Variants of a minibinder against phosphoribosyl-ATP pyrophosphohydrolase

The target is a bacterial phosphoribosyl-ATP pyrophosphohydrolase.

Target sequence: MTYSEKLEGTKINYPFDEWYEAYNSGLDQYTDENCDRAKIILDNLIEKLISLEETAPEEEKIGLFEEAVELLNILNEENDGSLIETSESKHLYALFDQIAIAAGLNPEKYGEGKGIASEWSEW

Starting binder: SNEEIKKELEAFMSDLKKELLKSAREVSKENNDNSIEALFTLSQMWDVLFAMRREVNKIKEALDQ

The predicted pose of the binder on its target:
């Protein structure tokens, strides 16, 4: 699989269909707008990693993860922490690690073993 | 010294990131109803920070020989 194909393939693990459905189940924080914003953050991470190319320095790739996680922090803060609670956090940590692996990184090097997103996450 | 210069560069980058995050929260609050445009603006701000990180890294490498 190519670098681009590995990164695009991680989208199968996106939680956003579940978030959109959660609104219909009465969880008002998962508006279409909030779900769209979260999805765009992850889509931008993947797009920027692809544009950066496989041979890019590791720290440049890490900076893109920092951007995505910090933007999610802001989105969650705007919603009083209600978008990303324990269940969502575990899913997102796993997703970010899968993206890191697809980008050629070793997620065990980050977050003291808790995953790459834990370097910056406030969730 | 070269090590002192590297420390000052890292302090500058740390301060710049803190100001960027502060500005990002302000932009997010001001664009509550236009989430896509706000995200695009924040992404552009991060691109600038990223470019500066690259330049700082080049300087640090030159100082190490």
């Amino acid at each position: 699989m190519t670098y681009s194909e590995k990164l695009e393939g991680t989208k199968i693990n996106y939680p956003f269909d579940e978030w959109y459905e959660a609104y219909n189940s009465g969880l008002d924080q998962y508006t279409d707008e909030n779900c769209d914003r979260a999805k765009i953050i992850l889509d931008n991470l993947i797009e920027k990693l692809i544009s950066l190319e496989e041979t890019a320095p590791e720290e440049e790739k890490i900076g893109l993860f920092e951007e995505a996680v910090e933007l999610l922090n802001i989105l969650n803060e705007e919603n009083d922490g209600s978008l990303i609670e324990t269940s969502e956090s575990k899913h997102l940590y796993a997703l970010f690690d899968q993206i890191a692996i697809a980008a050629g990184l070793n997620p065990e090097k980050y977050g003291e073993g808790k995953g790459i997103a834990s370097e910056w996450s406030e969730w | 010294s070269n090590e002192e210069i590297k420390k000052e560069l890292e302090a500058f980058m740390s301060d710049l990131k803190k100001e960027l995050l502060k500005s990002a929260r302000e932009v997010s609050k001001e664009n509550n109803d236009n989430s896509i445009e706000a995200l695009f603006t924040l992404s552009q701000m991060w691109d600038v920070l990223f470019a500066m990180r690259r330049e700082v890294n080049k300087i640090k490498e030159a100082l190490d020989q």

Every structure and every change in binding described here is a computed prediction, not a measurement.

The first mutant makes the replacement L42I in the starting binder, our initial reference. L42 sits on helix 2 and rests against the target's L71. The variant is predicted to gain a great deal of affinity. I42 still meets L71, while binder L39 now reaches that residue too and binder I36 gains target D36 and R37, although binder F50 leaves target E60. The branched isoleucine probably helps its neighbours settle against the target. This mutant becomes the reference.

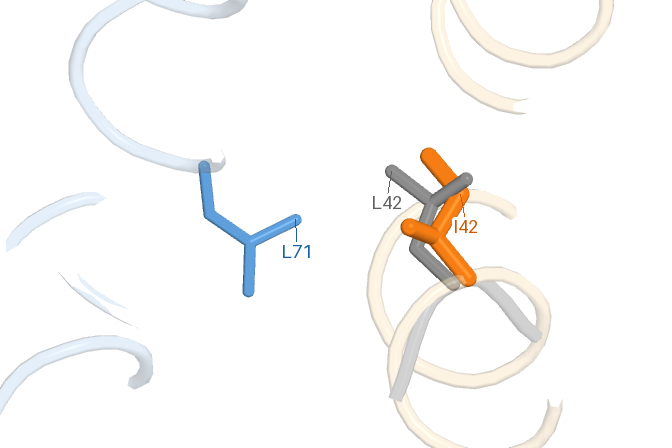
L42I beside target L71, with the old side chain in gray, the new one in orange and the target's residues in blue. Each close-up shows one of several predicted models, with close polar atoms joined by dashes; the text follows the consensus of the predictions, so the two can differ.

Next comes L39Y, at a helix 2 leucine nestled among the target's R37, I40, I41 and L71. This replacement is expected to lower affinity sharply. The tyrosine hydrogen bonds to target N44 but gives up R37, and binder S35 and I36 lose contacts as well. The ring seems too bulky for this largely hydrophobic patch, so L39 stays.

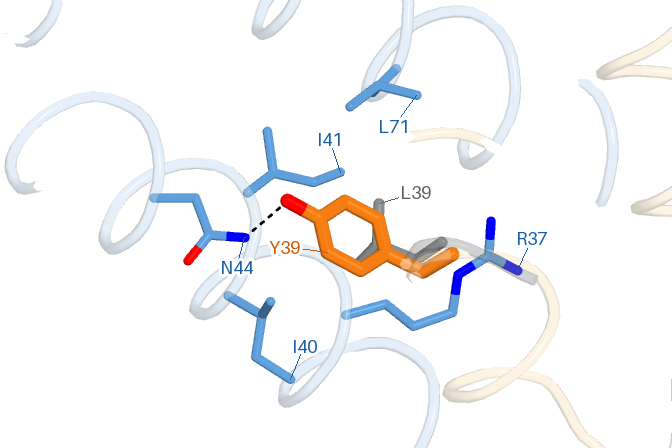
L39Y among target R37, I40, I41, N44 and L71.

Farther along helix 2, R53K replaces an arginine that forms a salt bridge with target E59. In the model, the binder appears much worse at binding. Lysine keeps the positive charge but only grazes E59, which suggests that arginine's reach and broad charged tip matter here. The reference keeps R53.

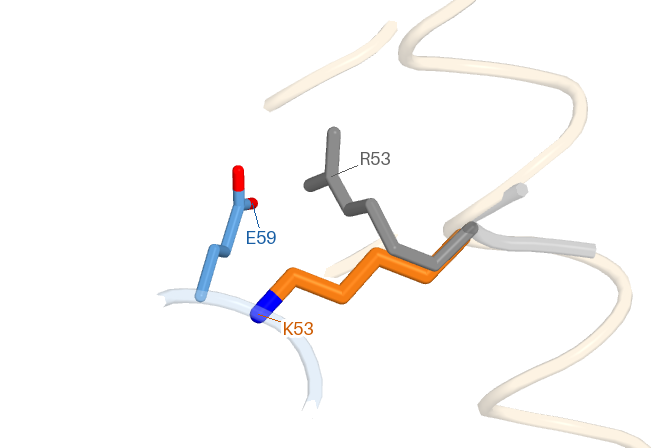
R53K shown with target E59.

Consider N32K, in the loop between the binder's helices, where the asparagine makes only glancing contact with target E33. Relative to the reference, predicted affinity rises greatly. The lysine also just brushes E33, so direct contacts do not explain the gain. One possibility is a longer-range attraction to this acidic target. N32K joins L42I in the reference.

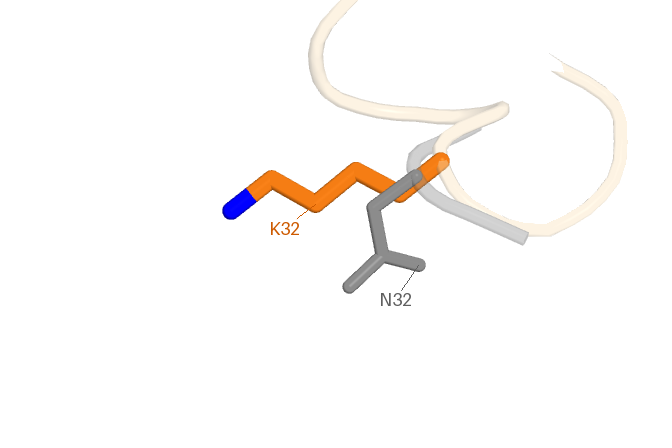
N32K in the binder's loop, with no target residue near enough to draw.

F50P changes a helix 2 phenylalanine that lies against the target's G63, L64 and E67. Modelling suggests a large loss of affinity. Proline makes no lasting contact, and binder R54 and N57 lose interactions with target E60 and E59, respectively. Lacking a backbone amide hydrogen, proline probably distorts the middle of the helix. The replacement is dropped.

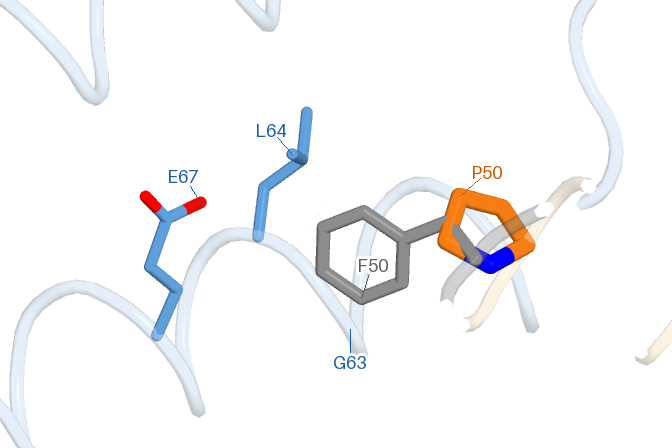
F50P opposite target G63, L64 and E67.

D47W replaces a helix 2 aspartate that pairs with target K48 while sitting near the like charge of target E67. The variant is predicted to lose much of its affinity. Tryptophan finds no stable partner, so removing a possible repulsion apparently does not make up for losing the salt bridge. D47 is retained.

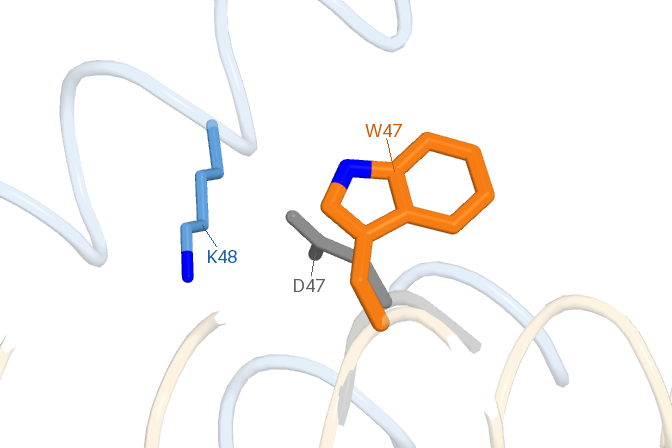
D47W shown with target K48.

One turn earlier, S43N alters a serine that hydrogen bonds to both K48 and E67 of the target. It is expected to lower affinity. Asparagine keeps the bond to K48 but loses the one to E67. The small hydroxyl likely fits between these charged partners better than a longer amide does, and S43 stays.

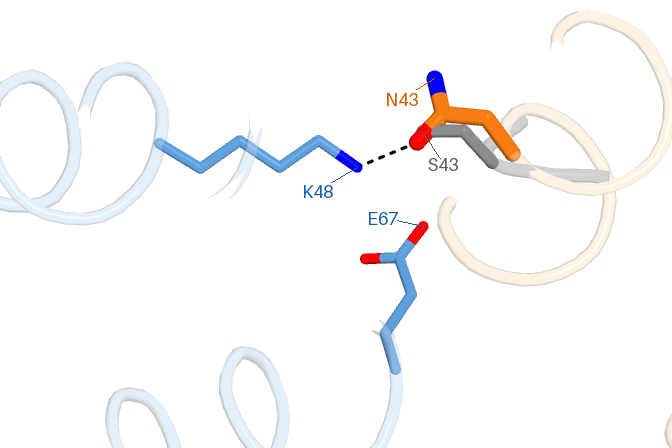
S43N with target K48 and E67.

D47N returns to the aspartate paired with target K48, this time with a neutral side chain of similar size. In the model, this leaves the binder far worse at binding. The asparagine hardly reaches K48. Since a bulky replacement and a close mimic both fare poorly, the negative charge is probably what counts. The reference is unchanged.

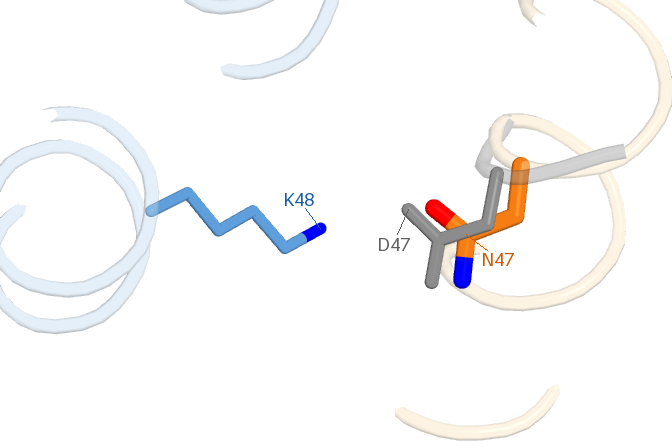
D47N shown with target K48.

Now take R53Y, which puts an aromatic ring in place of the arginine bridging to target E59. Computed affinity falls far below that of the reference. Tyrosine has no persistent contact with the target, and the other contacts are unaltered, which points to the missing salt bridge as the likely cause. R53 is again kept.

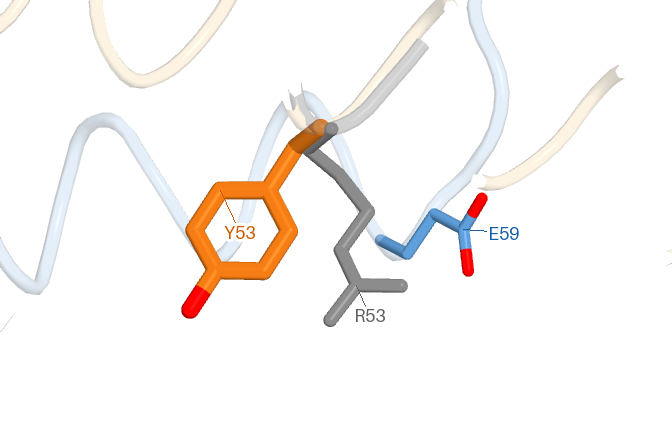
R53Y shown with target E59.

F50Y adds a hydroxyl to the binder ring that covers target G63, L64 and E67. Modelling suggests that affinity drops steeply. Tyrosine stays on G63 and hydrogen bonds to its backbone, but no longer rests on L64 or E67. Making room for the hydroxyl may force the ring into a poorer position. As with L39Y, a new hydrogen bond is not enough, and the mutant is set aside.

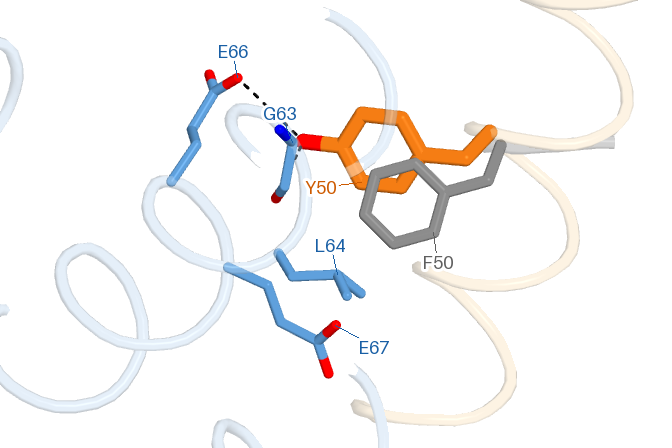
F50Y opposite target G63, L64, E66 and E67.

At the same site, F50D trades the ring lying on target G63, L64 and E67 for a short acid. The variant is predicted to keep roughly the affinity of the reference. The ring's contacts vanish and D50 sits near the like charge of E67. Elsewhere, binder K17 gains a salt bridge to target E70, binder R53 switches from target E59 to E66, and binder R25 and R54 lose salt bridges. The new pairings may offset the losses, though the contacts give no clear explanation. The ring seems dispensable, but with no gain the reference keeps F50.

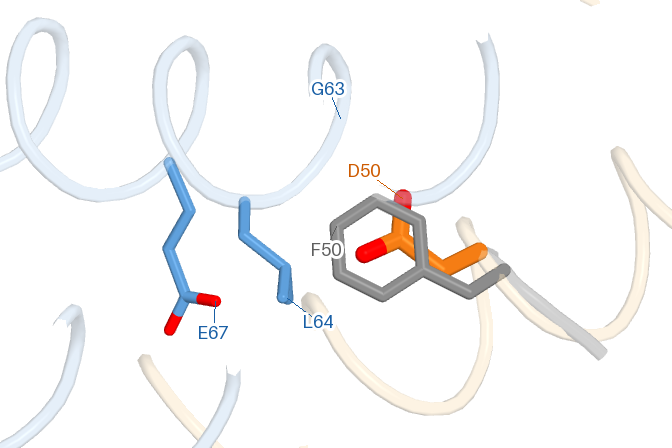
F50D opposite target G63, L64 and E67.

I42P replaces the helix 2 isoleucine that leans on target L71. It is expected to reduce affinity severely. The model cannot place this binder on the target reliably, so there are no new contacts to read. Proline plausibly disrupts the helix where both leucine and isoleucine offer a hydrophobic surface. I42 remains.

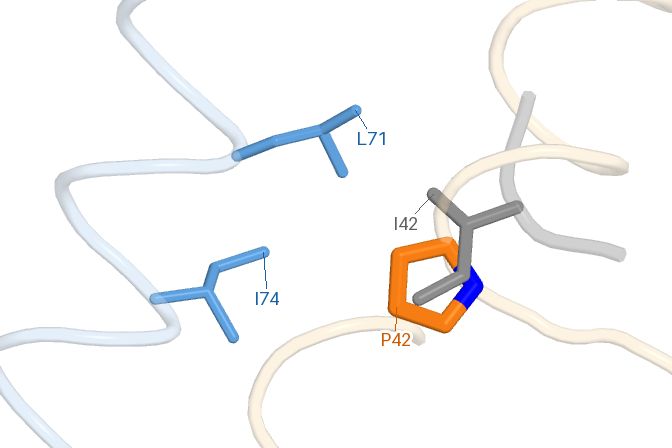
I42P shown with target L71 and I74.

R53Q puts a neutral, polar side chain in place of the arginine paired with target E59. In the model, the binder appears worse at binding, though the setback is smaller than with lysine or tyrosine. Glutamine holds on to nothing on the target. All three replacements lose the salt bridge, suggesting that this position needs length and positive charge together. The arginine stays.

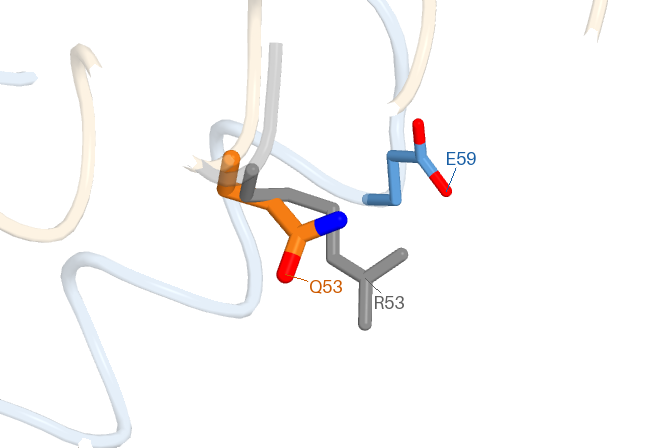
R53Q shown with target E59.

Consider S35P at the start of helix 2, where serine hydrogen bonds to target E33 and touches target R37. Predicted affinity is raised relative to the reference. Proline lies against both residues. Binder K17 gains a salt bridge to target E70 and binder S28 a hydrogen bond to target R37, while the bridges from binder R25 to target E122 and binder R53 to target E59 are lost. A helix's first turn does not need the amide hydrogen that proline lacks, so the rigid ring may steady this end. S35P is carried forward with L42I and N32K.

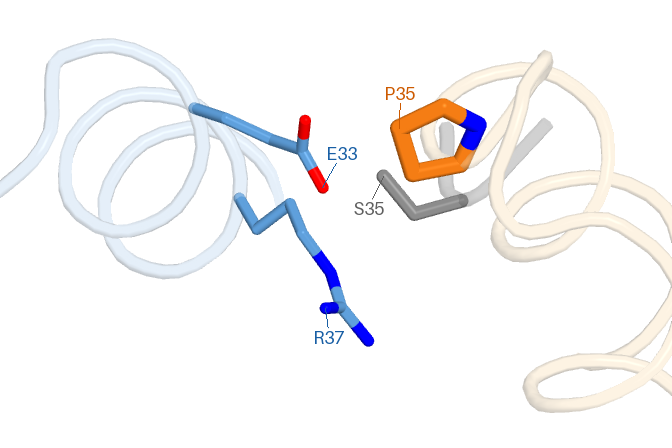
S35P beside target E33 and R37.

Q44E adds a negative charge at a helix 2 position with no consistent target contact. Modelling suggests that the binder retains about the same affinity. Glutamate also stays clear of the target, although binder F40 picks up target I40 and binder S43 bonds to target N44. Position 44 seems to contribute little directly, and the reference keeps its glutamine.

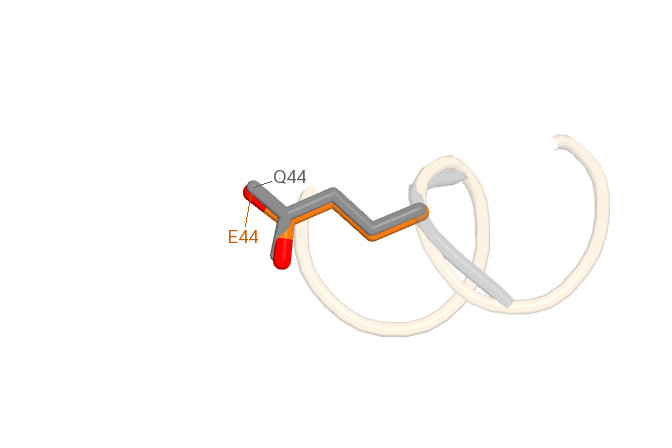
Q44E on the binder, with no target residue near enough to draw.

W46H shrinks a helix 2 tryptophan that spreads across target E66, E67 and E70. The variant is predicted to lose affinity heavily, and no dependable bound arrangement emerges. Glutamates have nonpolar stems beneath their charged tips, and histidine may be too small to cover them as tryptophan does. W46 is kept.

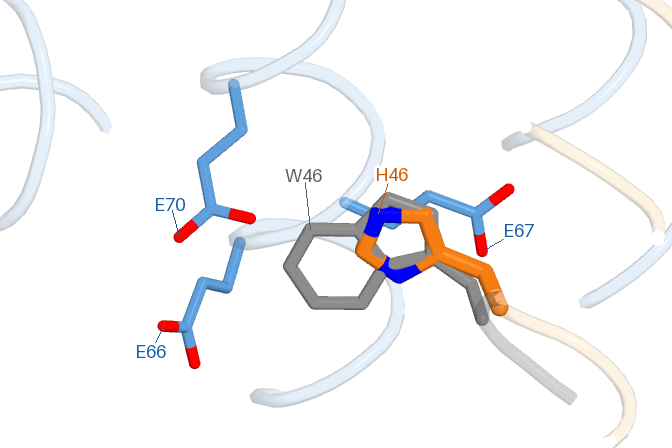
W46H with target E66, E67 and E70.

W46K instead offers a positive charge to the same target glutamates, E66, E67 and E70, on which the tryptophan lies. It is expected to weaken binding greatly. Again the binder's placement is uncertain, so no new salt bridge can be claimed. Together with the histidine result, this suggests that a broad, flat surface matters more here than an opposite charge. The reference stands.

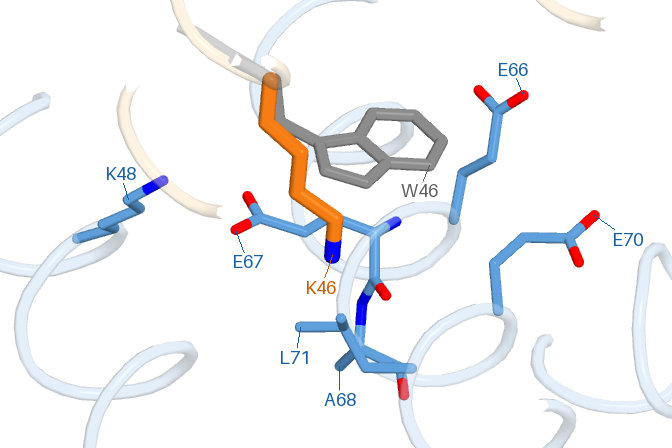
W46K laid onto the reference's pose, with target K48, E66, E67, A68, E70 and L71.

Take I36L, near the start of helix 2, where isoleucine contacts target R37 and I40. Relative to the reference, computed affinity is much lower. Leucine holds I40 but loses R37, and binder L39 parts from target I41. The two side chains are isomers, so the position of the branch probably decides the fit. I36 stays.

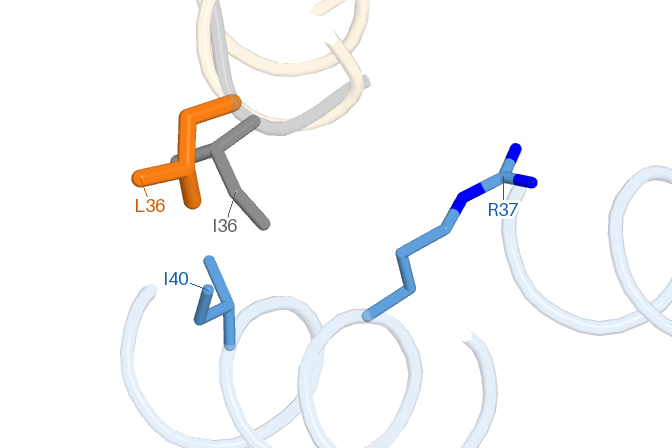
I36L beside target R37 and I40.

On helix 1, R25K replaces an arginine that lies along target I74 and E77 and forms a salt bridge with the latter. Modelling suggests that affinity is essentially unchanged. Lysine preserves both the I74 contact and the salt bridge, which may be why it serves here but not at binder position 53. With no advantage, it is not adopted.

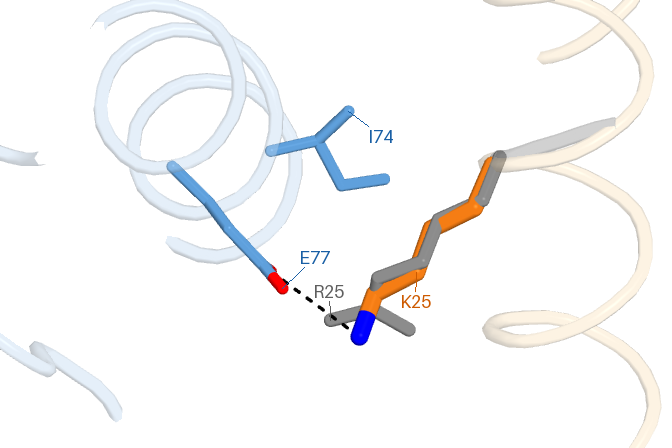
R25K beside target I74 and E77.

The best design overall carries L42I, N32K and S35P. It is predicted to bind far better than the starting binder, and its interface is modelled with confidence.

Final binder: SNEEIKKELEAFMSDLKKELLKSAREVSKENKDNPIEALFTISQMWDVLFAMRREVNKIKEALDQ

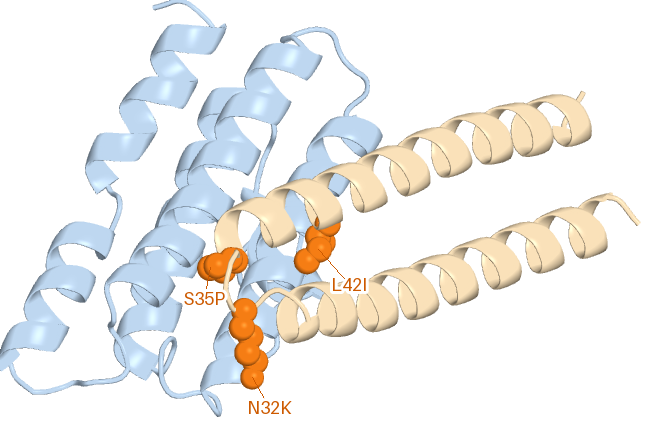
The final complex, with the target in pale blue, the binder in pale orange and the side chains that differ from the start as orange spheres.

For this target, the predictions favor a binder whose helix 2 presents closely fitted aliphatic side chains: isoleucine at 36 against target R37 and I40, leucine at 39 against target I40, I41 and L71, and isoleucine at 42 against target L71. They also favor a broad tryptophan at 46 across target E66, E67 and E70. Phenylalanine suits position 50, over target G63 and L64, although aspartate does about as well.

Around this core, the preferred polar residues are a small serine at 43 between target K48 and E67, a negative aspartate at 47 for K48, and a long arginine at 53, which pairs with target E66 in the final model. On helix 1, binder K17 meets target E66 and E70, and either arginine or lysine at 25 serves target E77. Lysine at loop position 32 and proline at 35, where helix 2 begins, are favored as well.

The predictions argue against proline within the body of helix 2, tyrosine at 39 or 50, histidine or lysine at 46, and replacements that break the salt bridges at 47 and 53. Even swapping leucine and isoleucine can shift predicted affinity greatly, so side chains at this interface need to match in shape as well as in chemistry.